Mutations at the interface of a nanobody designed against SufE

An arginine on a helix of the bacterial Fe-S metabolism protein SufE marked the site examined here, which also included several leucines, an aspartate and nearby loop residues. The binder was a nanobody (VHH) of 114 residues. All structures and binding outcomes described here came from computational prediction, and none was measured.

Target sequence: METVNERIDQIVEEFVDLDGREKLELLLDFANRLPPLSADYLAKKENEDRRVHECQTSVFLWPEITDGSMQLVAEVAEEAPTVKGFVAILSEAVASRPQTEAQELPDDLLEKMGLADVLGMLRSRGLRAIVSRVRRELIDAE

Starting design: QVQLVESGGGLVQAGGSLRLSCAASGSTSGILRMGWYRQAPGKQRELVAAILLGFEKEYADSVKGRFTLSRDNAKNTVYLQMNSLKPEDTAVYYCNVYMTRDYWGQGTQVTVSS

Residues were numbered sequentially along each chain, without an antibody numbering scheme. In the starting model, the binder's CDR2 loop lay against that arginine, R123, and against target L24 and A80 to T82. CDR1 reached target G20, R21 and L24 and, together with CDR3, the stretch from D117 to G120. Each trial made one mutation in the best design so far and was compared with that design.

The first trial changed Y to F at position 98, in CDR3 of the binder, where the tyrosine rested against target D117 and V118. In this variant, the predicted interaction with the target was preserved. Phenylalanine touched the same two residues, which suggested that the tyrosine hydroxyl added little. The starting design remained the best so far.

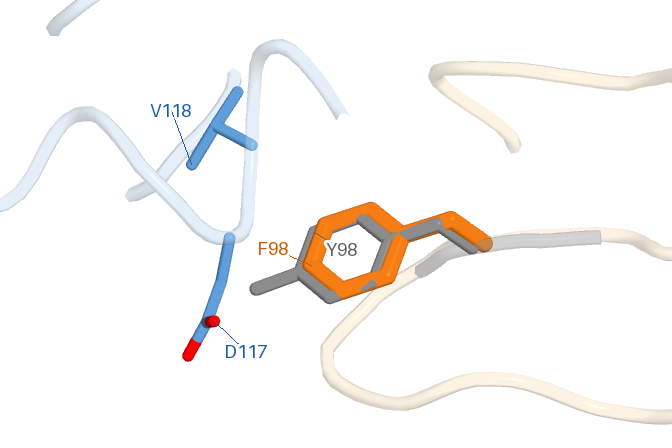
Y to F at position 98 beside target D117 and V118, with the old side chain in gray, the new one in orange and target residues in blue. These views use one predicted model apiece and draw its polar contacts as dashes; the text goes by what most predictions agree on, which may be fewer bonds.

The second trial replaced the same tyrosine, and its packing against target D117 and V118, through Y to R at position 98. For predicted binding, the mutation was strongly detrimental, and it was dropped. Arginine formed a salt bridge with D117 but no longer lay against V118. An exposed charge pair, which must compete with water, was probably poor compensation for an aromatic ring covering a nonpolar side chain.

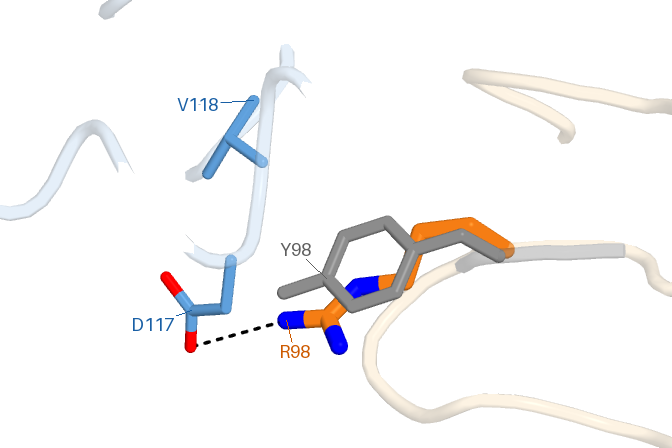
Y to R at position 98, shown with target D117 and V118.

The third trial made Y to V at position 98, again removing the ring that met target D117 and V118. The modelled association was much weaker than in the starting design, which was kept. Valine made no consistent contact with the target. Binder R33 also lost its hydrogen bonds to the backbone of D117 and V118 and its packing against L119. Nonpolar character alone thus seemed insufficient: the position appeared to need the reach of a ring, which may also have helped hold R33 in place.

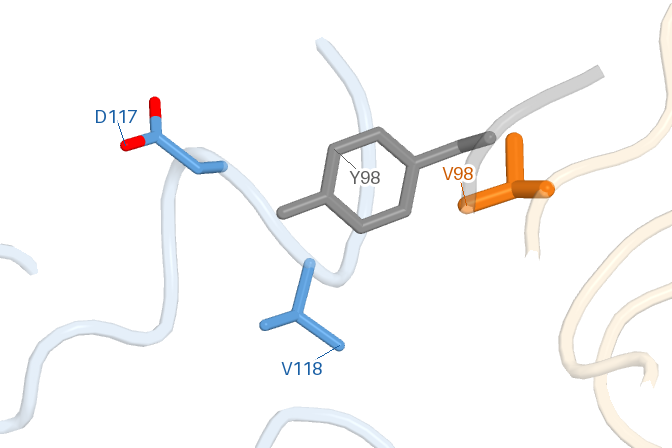
Y to V at position 98, shown with target D117 and V118.

The fourth trial changed L to A at position 32, in CDR1, where the leucine lay against target G20, R21 and L24. Introduced into the starting design, the mutation produced a gain in predicted binding, and the variant became the best design so far. Alanine kept the contacts with G20 and R21 and gave up L24. Binder L53, which had touched only L24, now also reached target R21, E25 and L28, while binder R33 lost its contact with L119 and binder L52 its contact with T82. The smaller side chain probably let CDR2 settle more closely along the helix bearing L24.

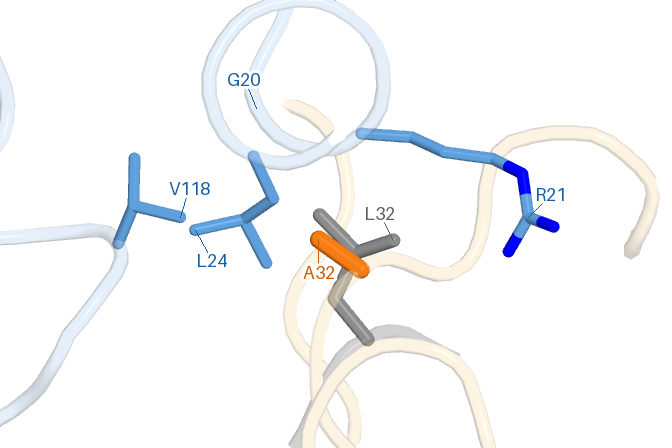
L to A at position 32, shown with target G20, R21, L24 and V118.

The fifth trial changed R to H at position 33, also in CDR1. The arginine had formed hydrogen bonds to the backbone of target D117 and V118. In models of the complex, the variant bound far less favorably than the best design so far and was set aside. Histidine touched V118 and kept the bond to its backbone, but the bond to D117 was gone, as was the contact of binder L53 with target E25. Arginine is long and can donate several hydrogen bonds at once, and the shorter histidine was probably unable to serve both backbone groups.

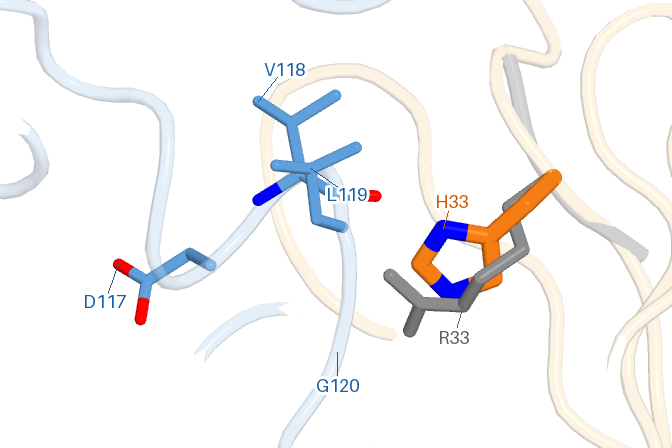
R to H at position 33, shown with target D117, V118, L119 and G120.

The sixth trial repeated Y to F at position 98, now in the design carrying A32, where the tyrosine still met target D117 and V118. For predicted binding, the mutation was neutral, and tyrosine was retained. Phenylalanine kept both contacts, and binder L52 gained one with target R123 without any evident benefit. The hydroxyl again appeared dispensable.

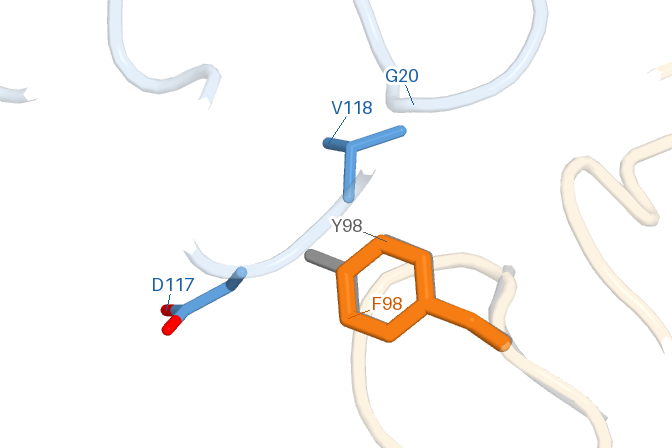
Y to F at position 98 in the A32 design, shown with target G20, D117 and V118.

The seventh trial changed L to F at position 52, in CDR2, where the leucine touched only target L24. In this variant, the predicted interaction was strengthened, and the design with A32 and F52 became the best so far. Phenylalanine kept L24 and extended to target L119 and R123. The larger, flat side chain probably filled space that leucine had left open, linking the nonpolar surfaces of two parts of the site. Arginine can also pack well against an aromatic ring, which may have contributed.

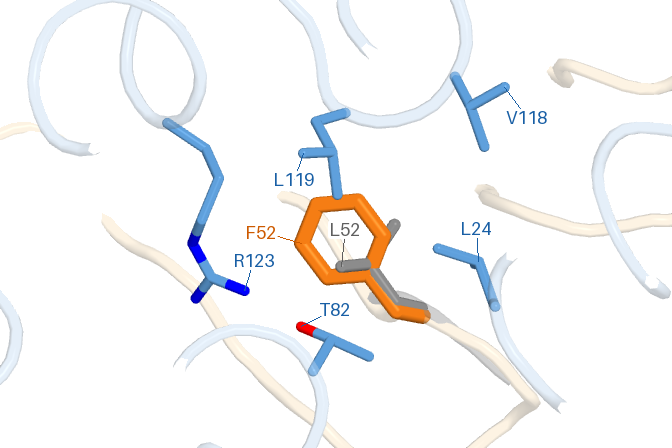
L to F at position 52, shown with target L24, T82, V118, L119 and R123.

The eighth trial changed Y to F at position 59, in CDR2, where the binder's backbone formed a hydrogen bond to target Q56. The modelled association was about as strong as in the best design so far, and the mutation was not adopted. The hydrogen bond persisted, as expected for a main-chain contact that did not involve the hydroxyl.

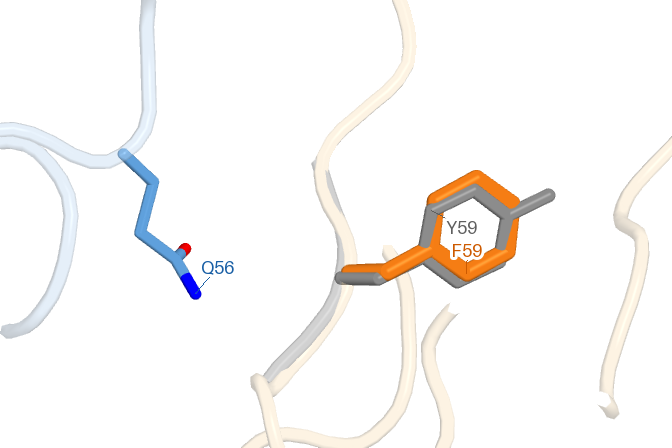
Y to F at position 59, shown with target Q56.

The ninth trial changed E to F at position 56, in CDR2. This glutamate lay against target A80, P81 and T82, formed hydrogen bonds to both the side chain and the backbone of T82, and made a salt bridge with R123. The mutation produced a large loss in predicted binding and was rejected. The variant could not be placed reliably on the target, so its contacts were unknown. A plausible explanation was that phenylalanine, with neither a charge nor hydrogen-bonding groups, could replace none of the polar interactions of the carboxylate.

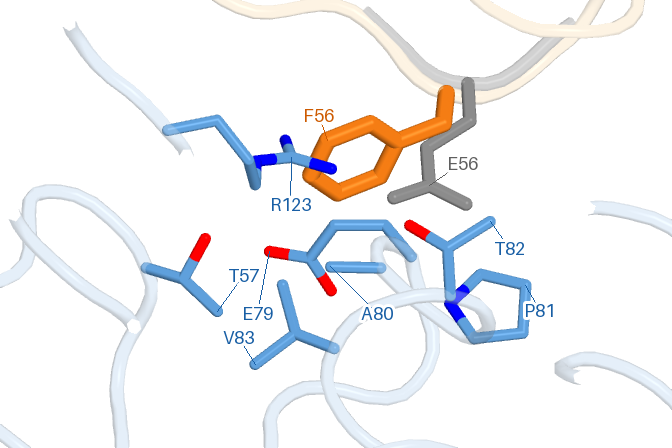
E to F at position 56, with the variant laid onto the earlier design's pose and shown with target T57, E79 to V83 and R123.

The tenth trial changed E to Y at position 58, in CDR2. The glutamate rested against target L122 and R123 and formed a hydrogen bond to the backbone of R123. In models of the complex, the variant bound less favorably than the best design so far and was not kept. Tyrosine touched R123 and Q56, and binder K64 also came to touch Q56, but the hydrogen bond and the L122 contact were lost. The added packing apparently did not make up for a well-placed polar group.

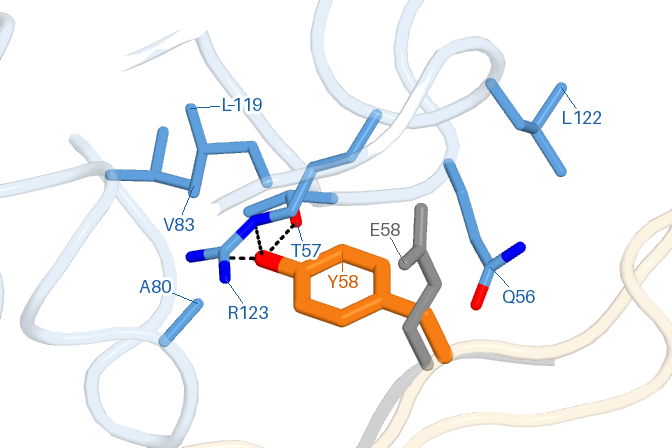
E to Y at position 58, shown with target Q56, T57, A80, V83, L119, L122 and R123.

The eleventh trial changed A to R at position 32, where alanine sat against target G20 and R21. In this variant, the predicted interaction was greatly weakened, and alanine was retained. No dependable binding pose emerged. Together with the earlier comparison of leucine and alanine, the result suggested that there was little room at this position. Placing a positive charge next to target R21 may have added a further penalty.

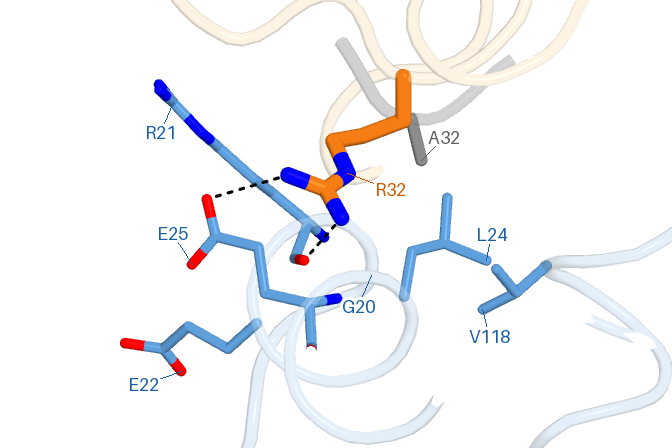
A to R at position 32, shown with target G20, R21, E22, L24, E25 and V118.

The twelfth trial changed S to A at position 29, in CDR1, where the serine only grazed target R21. For predicted binding, the mutation was neutral, and serine stayed in the design. Alanine made the same marginal contact, suggesting that the serine hydroxyl had no important role at the interface.

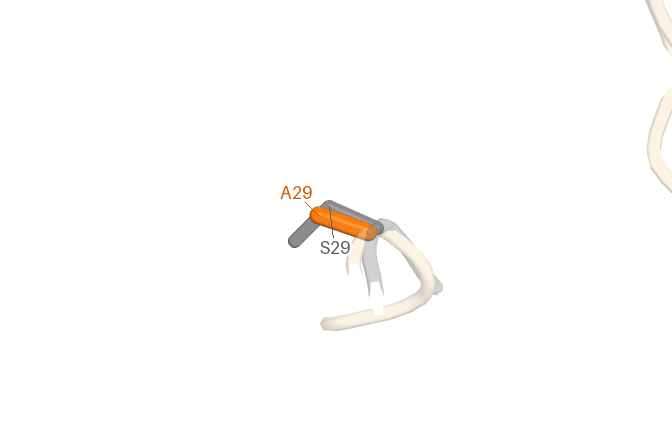
S to A at position 29, with no target residue near enough to be drawn.

The thirteenth trial replaced the same serine, at the fringe of target R21, through S to D at position 29. The modelled association was about as strong as in the best design so far, which was left unchanged. Aspartate could in principle have paired with the arginine, but it too only brushed R21 and formed no salt bridge. The position probably lay too far from the target for the charge to matter.

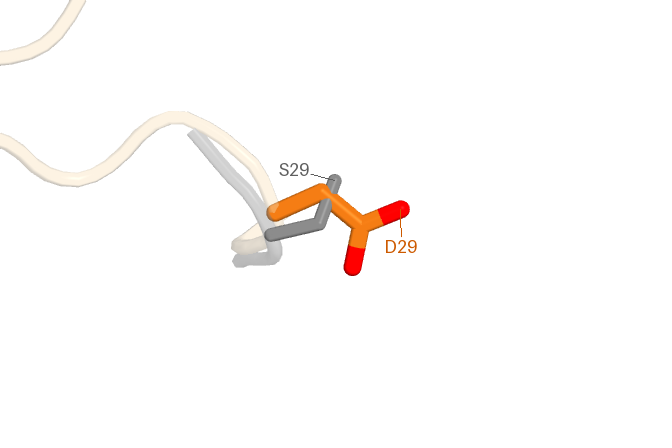
S to D at position 29, with no target residue near enough to be drawn.

The fourteenth trial changed E to L at position 56, replacing the glutamate that lay along target A80 to T82 and bonded to T82 and R123. The mutation produced a large loss in predicted binding and was discarded. The binder shifted on the target, leaving the leucine against L28 and P81. In the new pose, binder Q44 formed a hydrogen bond to target R125, and binder E46 and the backbone of L47 bonded to target Q56. However, binder F52 lost R123, and binder L53 and F55 both lost L28. Since leucine is close to glutamate in size, this result and that with phenylalanine pointed to the carboxylate as the feature that anchored the loop.

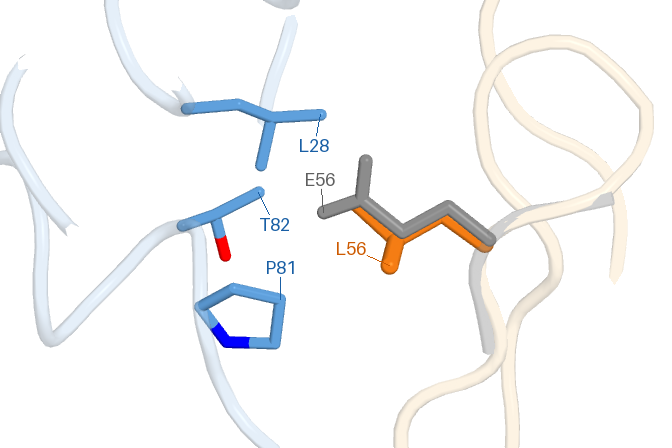
E to L at position 56, with the old binder laid onto the new pose and shown with target L28, P81 and T82.

The fifteenth trial changed I to V at position 31, in CDR1, where the binder's backbone formed a hydrogen bond to target R21. In models of the complex, the variant bound about as favorably as the best design so far, and isoleucine was kept. Valine retained the hydrogen bond. Because the contact ran through the main chain, removing one carbon from the side chain probably changed little.

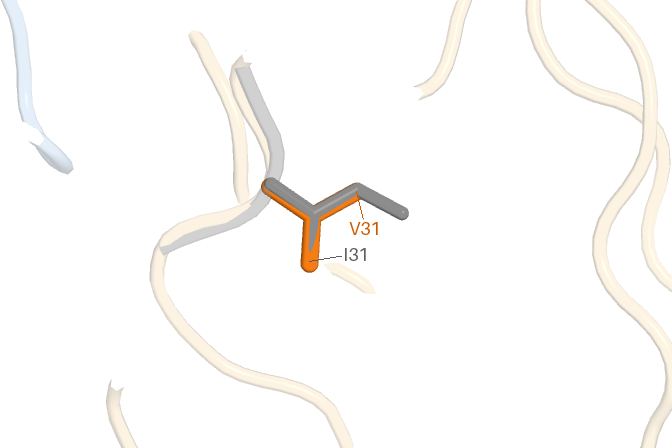
I to V at position 31, with no target residue near enough to be drawn.

The sixteenth trial made Y to F at position 98 in the design carrying both A32 and F52, with the tyrosine still against target D117 and V118. The predicted interaction was preserved, and the mutation was not carried forward. Phenylalanine once more made both contacts, so the two aromatic residues appeared interchangeable in each background tested.

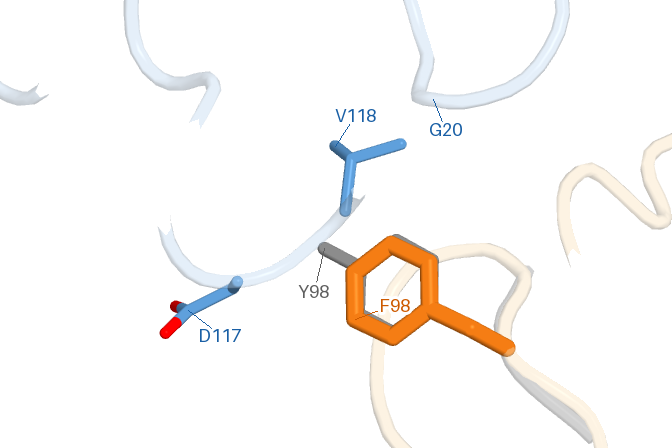
Y to F at position 98 in the design with A32 and F52, shown with target G20, D117 and V118.

The seventeenth trial changed L to V at position 53, in CDR2, where the leucine lay across target R21, L24, E25 and L28. For predicted binding, the mutation was strongly detrimental, and leucine was retained. Valine touched R21 and L24 but did not reach E25 or L28, and binder R71 came close to the like-charged target R21. The shorter side chain probably left part of the helix face uncovered, and repulsion between the two arginines may have added to the loss.

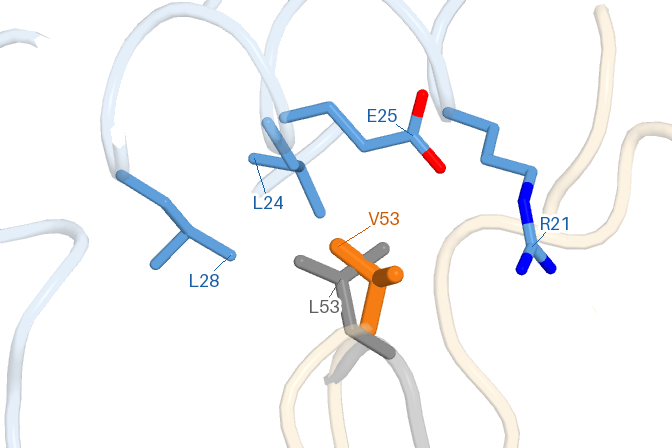
L to V at position 53, shown with target R21, L24, E25 and L28.

The best design overall was the one obtained in the seventh trial, which combined L to A at position 32 with L to F at position 52. Its predicted binding was far better than that of the starting design, and its interface was modelled with confidence.

Final design: QVQLVESGGGLVQAGGSLRLSCAASGSTSGIARMGWYRQAPGKQRELVAAIFLGFEKEYADSVKGRFTLSRDNAKNTVYLQMNSLKPEDTAVYYCNVYMTRDYWGQGTQVTVSS

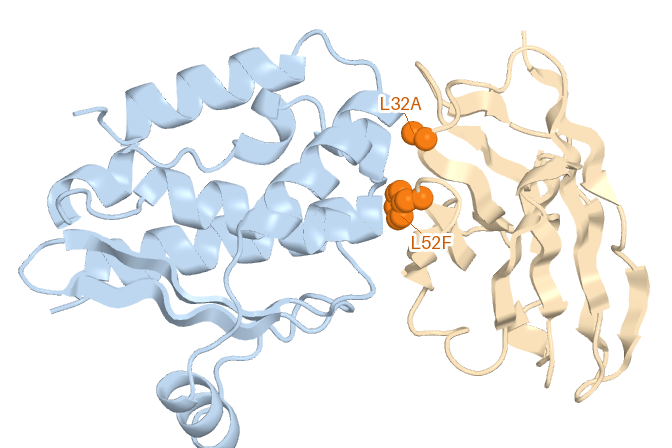
The whole final complex, with the target in pale blue, the binder in pale orange and the side chains that differ from the start as orange spheres.

Taken together, the predictions favored a binder that combined a few polar anchors with closely fitted nonpolar packing. The preferred anchors were glutamate at binder position 56, engaging target T82 and R123; arginine at 33, bonding to the backbone of D117 and V118; and, with a smaller effect, glutamate at 58, bonding to the backbone of R123. For packing, they favored a small residue at 32 against target G20 and R21, phenylalanine at 52 spanning L24, L119 and R123, leucine at 53 reaching from R21 to L28, and either aromatic residue tested at 98, over D117 and V118. Position 29 and the backbone contacts at 31 and 59 tolerated the mutations tried without a predicted gain. The predictions argued against bulk or positive charge at 32, shorter side chains at 33 and 53, nonpolar replacements at 56, tyrosine at 58, and removal of the ring at 98, even in exchange for a salt bridge.